# Side-chain swaps in a minibinder against HicB

The target is the pilus assembly protein HicB from Paenibacillaceae.

Target sequence: MSKKDVYRFWALLDTADEGISVRFPDLPGCLTSGDSAEEAYAAAREALEGFLYVMEQDGDSIPAPSPLDVILAQADVGEAACDVQVYMPVVREAMENKAVKKTLSVPKWLNDAAESQHLNFSQVLQEGLKRNLGIDNQRV

Starting binder sequence: SKRLEKLLELLKKQNFSPKQRKQVQSMADWFEKFLERHPKKDDDDEPLYEIAFRLFRRFFEKFRKTADPEVIAAYNEFVKED

Modelled complex:
Amino acid sequence: MSKKDVYRFWALLDTADEGISVRFPDLPGCLTSGDSAEEAYAAAREALEGFLYVMEQDGDSIPAPSPLDVILAQADVGEAACDVQVYMPVVREAMENKAVKKTLSVPKWLNDAAESQHLNFSQVLQEGLKRNLGIDNQRV
Amino acid sequence: SKRLEKLLELLKKQNFSPKQRKQVQSMADWFEKFLERHPKKDDDDEPLYEIAFRLFRRFFEKFRKTADPEVIAAYNEFVKED
Repeated sequence: MSKKDVYRFWALLDTADEGISVRFPDLPGCLTSGDSAEEAYAAAREALEGFLYVMEQDGDSIPAPSPLDVILAQADVGEAACDVQVYMPVVREAMENKAVKKTLSVPKWLNDAAESQHLNFSQVLQEGLKRNLGIDNQRV
Repeated sequence: SKRLEKLLELLKKQNFSPKQRKQVQSMADWFEKFLERHPKKDDDDEPLYEIAFRLFRRFFEKFRKTADPEVIAAYNEFVKED
């Protein structure tokens, strides 16, 4: 199973109700909405990014996108097709850089010494982890 | 969570149009599968839960104005939990 960098899927935008509803026929359950066309487009991209990220993390097969004529055959009256493209490396990097809380115990003498020197525990921990993993922490 | 599971059950029972029912069913099925795969919320799963709940909240806002009072009450309890 290989991850792709770029995914494109057709969304169907519906204005029949209040606001604009968005669905992806090839990705059941990937649904969102916006109050305007601009908001709906932005929401569609964000939803697609999140949905695909979860699928990748779960090892799900991401289906091939249907061609436009197949999508239009599934469109209801009042729905318009919108081409949505996402670049997953940016999404993956953003998710991998999110901070995760860890609860740790440190001997009192070491805690007190570190606090007296005003050390940043989080930064020290990250530097130690990167060193043990062989990761260069000078890239930004 | 049990409150989210109750909410999903109530959503499936509400009388929606055929189109809305298909959409509700698709989202509910996806969320149930997500919860089955991630039964405990922990530090490593936190980003995934943030994504999944954001997707659900945006989906629910579409139906909020047409939702039965029982569904709205369940949603309010779910939001209060998290």

All structures and outcomes here are computational predictions, and none has been tested in the laboratory.

1. What does K19R do in the binder's helix 2? Result: predicted binding is essentially unchanged, so the starting design remains the parent, the best design so far. Lysine forms salt bridges with target D14, D76 and E79. Arginine keeps the bridge to D14 and exchanges the others for a hydrogen bond to the backbone of target V77, apparently an even trade.

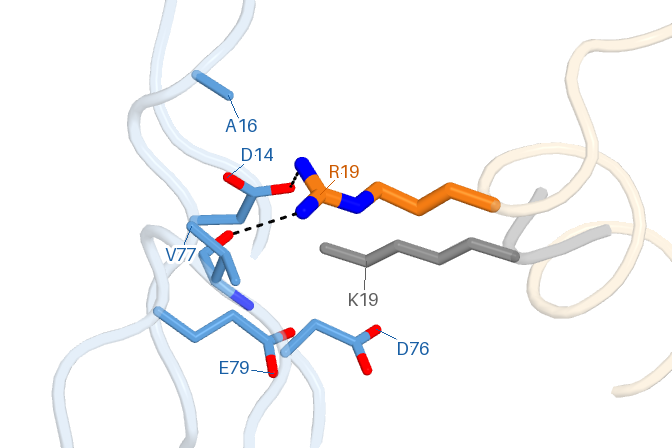
K19R near target D14, D76, V77 and E79, with the old side chain gray, the new one orange and target residues blue. Each close-up shows one of several predicted models, with close polar atoms joined by dashes; the description keeps to bonds found in a majority of the models.

2. How does R58M, in the binder's helix 3, fare? Result: predicted affinity increases, and this variant becomes the parent. Arginine formed a salt bridge with target E46. Methionine instead packs against target T32, A43, E46 and A47, with a backbone hydrogen bond to T32, while binder L55 gains contact with target G50. A flexible, nonpolar chain probably suits this alanine-lined site better than a charged one.

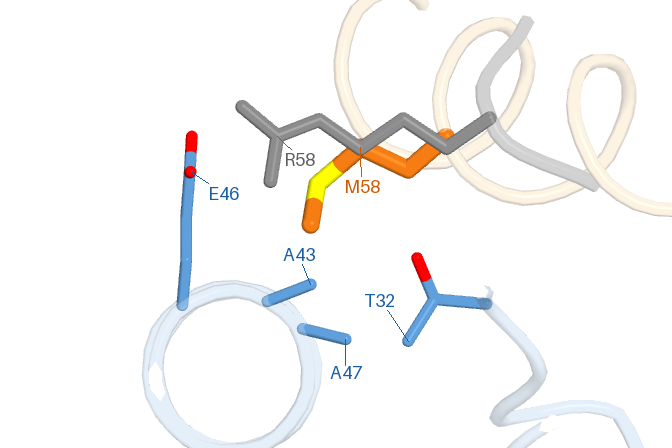
R58M beside target T32, A43, E46 and A47.

3. What happens with R54K, one turn earlier in helix 3? Result: predicted affinity stays about level, and the parent is retained. Lysine preserves the salt bridge to target E46 and also rests against that residue, so either positive side chain seems adequate. Binder M58 loses its backbone hydrogen bond to target T32 at no evident net cost.

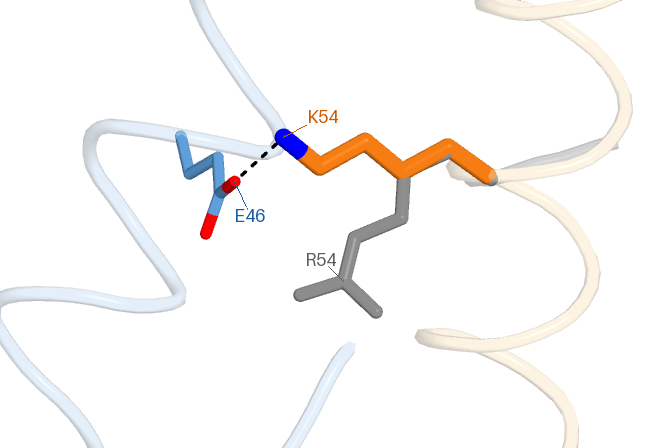
R54K beside target E46.

4. What is the effect of I51T/L55M/K65R, all in helix 3? Result: the combination is expected to reduce affinity and is dropped. Binder T51 still contacts target G50, Y53 and M95, but offers less nonpolar surface than isoleucine. Binder M55 shifts from target A47 toward F51, and binder R65 replaces a salt bridge to target E18 with a hydrogen bond to its backbone. Any of these could contribute.

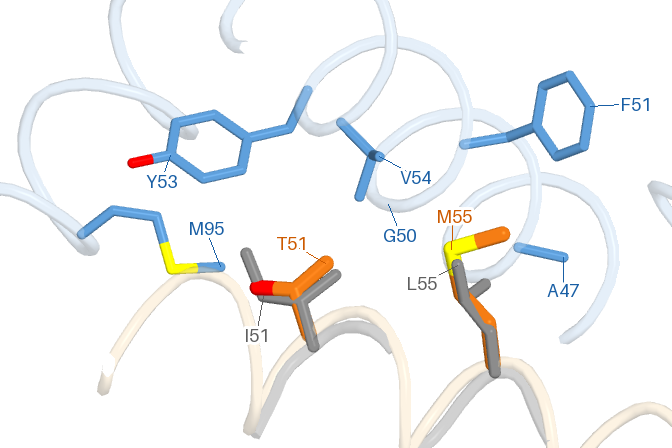
I51T and L55M among target A47, G50, F51, Y53, V54 and M95.

5. Where does D43T/I51F/E61D lead? Result: predicted binding is greatly reduced, and the parent stays. Binder positions 43, in a loop, and 61, in helix 3, only graze the target before and after. Binder F51 keeps the isoleucine's partners and adds target V91. The ring may be too bulky here, but the contacts do not explain so large a loss.

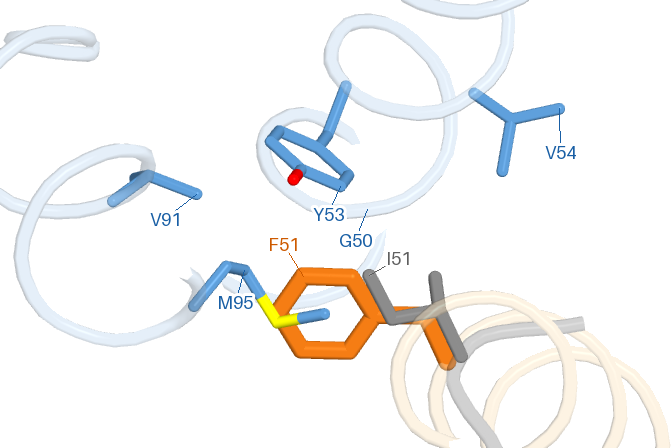
I51F among target G50, Y53, V54, V91 and M95.

6. How does the binder respond to W30F/R54Y/L55Q? Result: predicted affinity decreases sharply, so the swaps are discarded. Binder F30, in helix 2, still lies against target F51 and V54. Binder Y54 turns the salt bridge with target E46 into a hydrogen bond, and binder Q55 bonds to the backbone of target A47 but leaves G50. Binder M58 also loses target T32 and A43. The polar bonds may be poor compensation for lost packing and charge pairing.

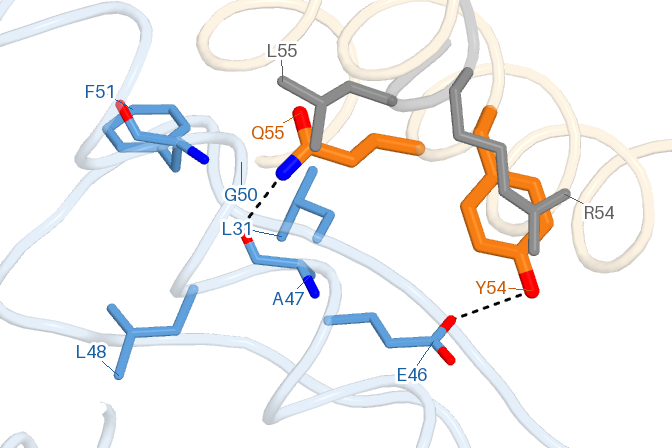
L55Q and R54Y near target L31, E46, A47, G50 and F51.

7. What comes of E46W, at the start of the binder's helix 3? Result: predicted binding is about the same, and the swap is not kept. The glutamate had no lasting target contact, and tryptophan merely brushes target A99. Binder D43 gains contact with target K102, without apparent benefit.

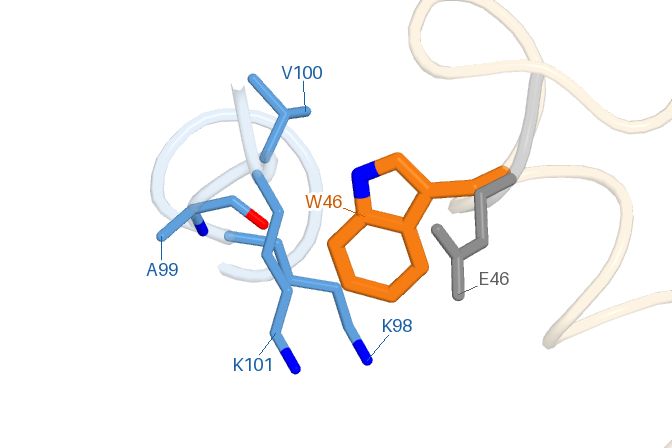
E46W near target K98, A99, V100 and K101.

8. And E46Y, at the same binder position? Result: predicted affinity hardly moves, leaving the parent in place. Like glutamate, tyrosine finds no stable partner on the target. This position probably lies too far toward the edge of the interface for an aromatic ring to help.

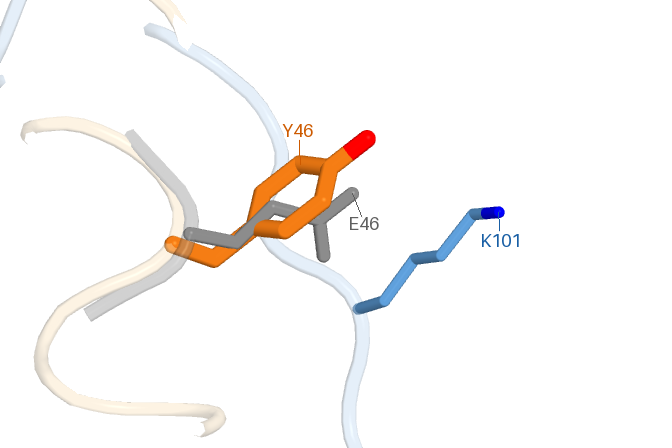
E46Y near target K101.

9. What does K19H/R37H/E50D do? Result: it is predicted to weaken binding and is set aside. In the parent, binder K19 pairs with target D14, D76 and E79, binder R37 (helix 2) with target D58 and D60, and binder E50 (helix 3) with target K98. All these salt bridges disappear, leaving only glancing contact. Histidine is short and mostly neutral, while aspartate has less reach than glutamate, which plausibly explains the combined loss.

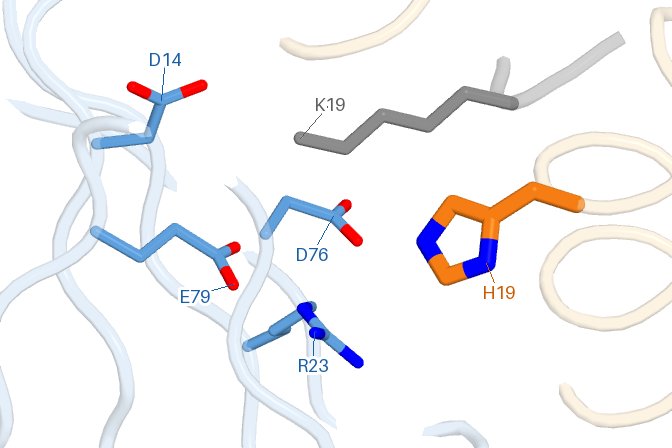
K19H near target D14, R23, D76 and E79.

10. How does M58K compare with the parent? Result: predicted affinity decreases, so methionine stays. Where methionine nestled against target T32, A43, E46 and A47, lysine only skims target T32, S33 and A43. Together with the original arginine, this suggests that the site prefers nonpolar packing to a positive charge, despite the nearby glutamate.

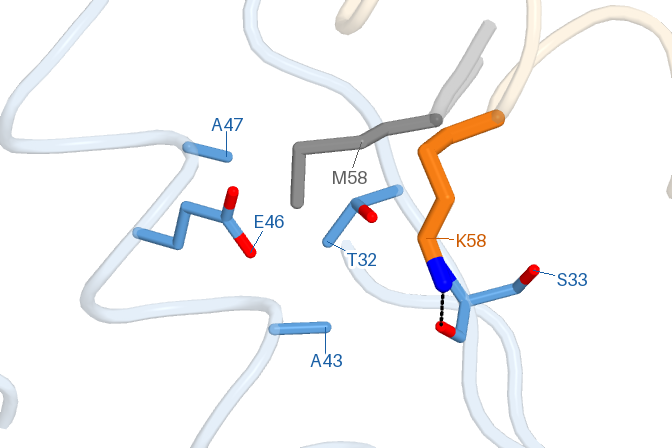
M58K near target T32, S33, A43, E46 and A47.

11. What follows from K19Y/M58Q/F59W? Result: predicted binding is reduced, and the variant is not carried forward. Binder Y19 replaces salt bridges with hydrogen bonds to target R23 and E79. Binder Q58 hydrogen-bonds to target E46 but gives up methionine's packing, while binder W59, in helix 3, sits on target L31 as phenylalanine did. The loss at 58 fits a nonpolar preference, though that swap is not isolated.

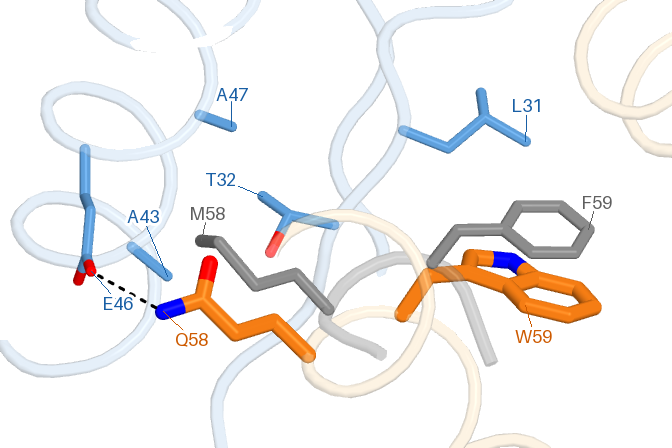
M58Q and F59W near target L31, T32, A43, E46 and A47.

12. What about F34V/R37Q/K65I? Result: these swaps are predicted to weaken binding greatly, and the parent stands. Binder V34, in helix 2, still meets target V54 with a smaller side chain. Binder Q37 loses the salt bridges to target D58 and D60, and binder I65 loses target E18. Binder K33 picks up target D60, but binder E50 parts from target K98. The net loss of charge pairing is a likely contributor.

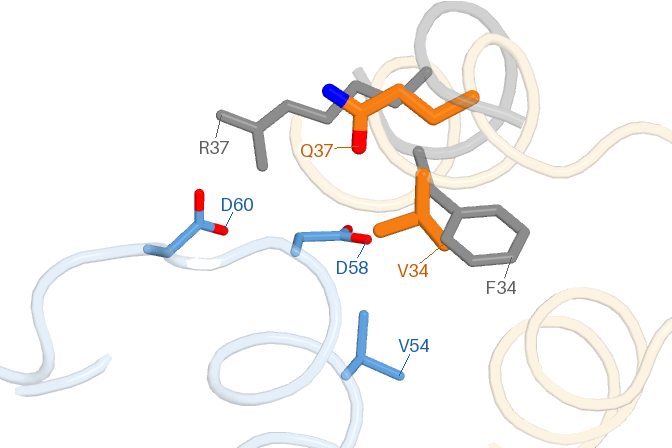
R37Q and F34V near target V54, D58 and D60.

13. How does E9D/Q23L/F59A fare? Result: it is expected to enhance affinity and becomes the new parent. Binder position 9, in helix 1, remains out of steady contact. Binder L23, in helix 2, and A59 both pack on the target's strand residue L31, as their predecessors did. Binder K62 now joins them, and binder I51 and L55 gain target V54 and F51, respectively, although binder K19 loses target E79. Leucine may suit L31 better, and alanine may let the helix settle closer, but neither can be credited alone.

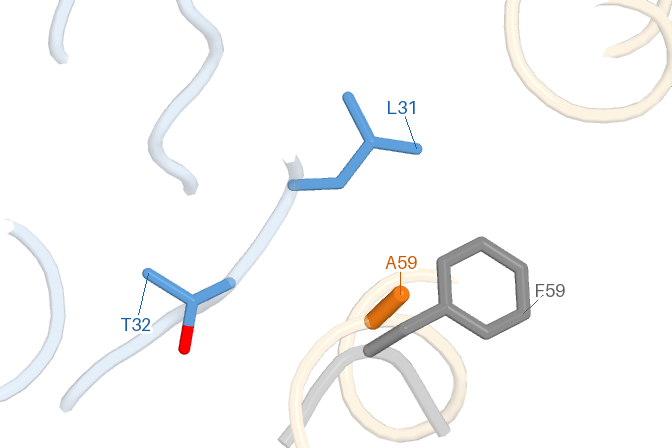
F59A beside target L31 and T32.

14. What is the effect of F34L/E50F/L55V? Result: predicted affinity falls steeply, and the swaps are dropped. Binder L34 only grazes target V54, on which phenylalanine packed. Binder F50 lies against target K98 but cannot form a salt bridge, and the shorter binder V55 no longer reaches target A47. Nonpolar character alone seems insufficient without matching size and charge.

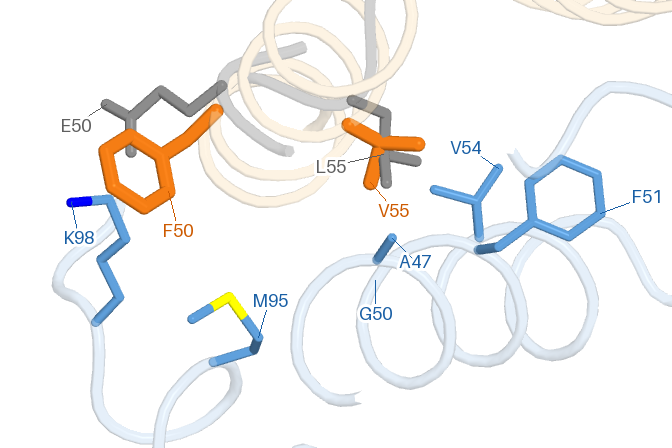
L55V and E50F near target A47, G50, F51, V54, M95 and K98.

15. What does T66H do, late in the binder's helix 3? Result: predicted binding is practically unchanged, so the parent is kept. Threonine had no persistent target contact, and histidine makes only a fleeting one with target D17, probably too little to matter.

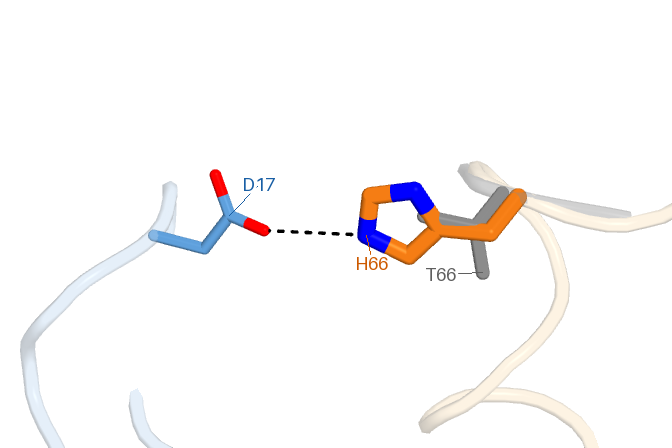
T66H near target D17.

16. What happens with L55H? Result: predicted binding is strongly reduced, and leucine stays. Leucine covered target A47, G50 and F51. Histidine keeps A47 but turns toward target C30 and hydrogen-bonds to the backbone of target G29, while binder I51 loses target V54. This single swap suggests that a polar bond cannot replace leucine's fit against the target helix.

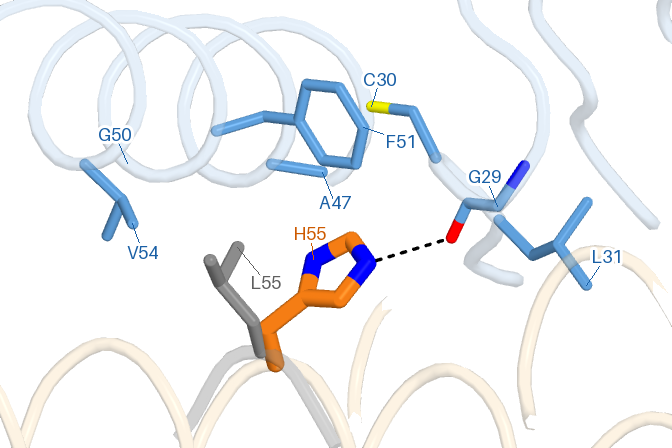
L55H among target G29, C30, L31, A47, G50, F51 and V54.

The best design overall is variant 13, which carries E9D/Q23L/R58M/F59A. Its predicted binding is greatly improved over the start, and its interface is modelled with confidence.

Final binder sequence: SKRLEKLLDLLKKQNFSPKQRKLVQSMADWFEKFLERHPKKDDDDEPLYEIAFRLFRMAFEKFRKTADPEVIAAYNEFVKED

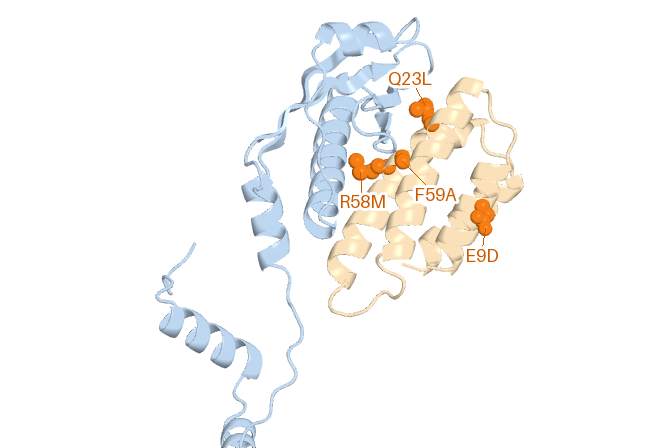
The final complex, with the target pale blue, the binder pale orange and side chains that differ from the start as orange spheres.

The predictions favor a closely fitted nonpolar center. Binder W30, F34, L48, I51 and L55 cover the target's helical surface at A47, G50, F51, Y53, V54 and M95. Position 58 does best with methionine, against target T32, A43, E46 and A47. Position 55 does best with leucine: every variant replacing it fared worse, though only histidine was tested alone. Isoleucine at 51 and phenylalanine at 34 also look worth keeping, on evidence from combined swaps. Around target L31, the favored arrangement includes binder L23 and a small A59, alongside K62 and F63.

At the rim, the predictions favor long, complementary charged side chains: binder K19 for target D14 and D76, R37 for target D58 and D60, E50 for target K98, R54 for target E46, and K65 for target E18. Lysine and arginine appear interchangeable at 19 and 54. The predictions argue against a positive charge at 58, polar side chains at 55, and shortening or neutralizing several rim charges together. Aromatic rings at the peripheral binder positions 46 and 66 bring no predicted gain.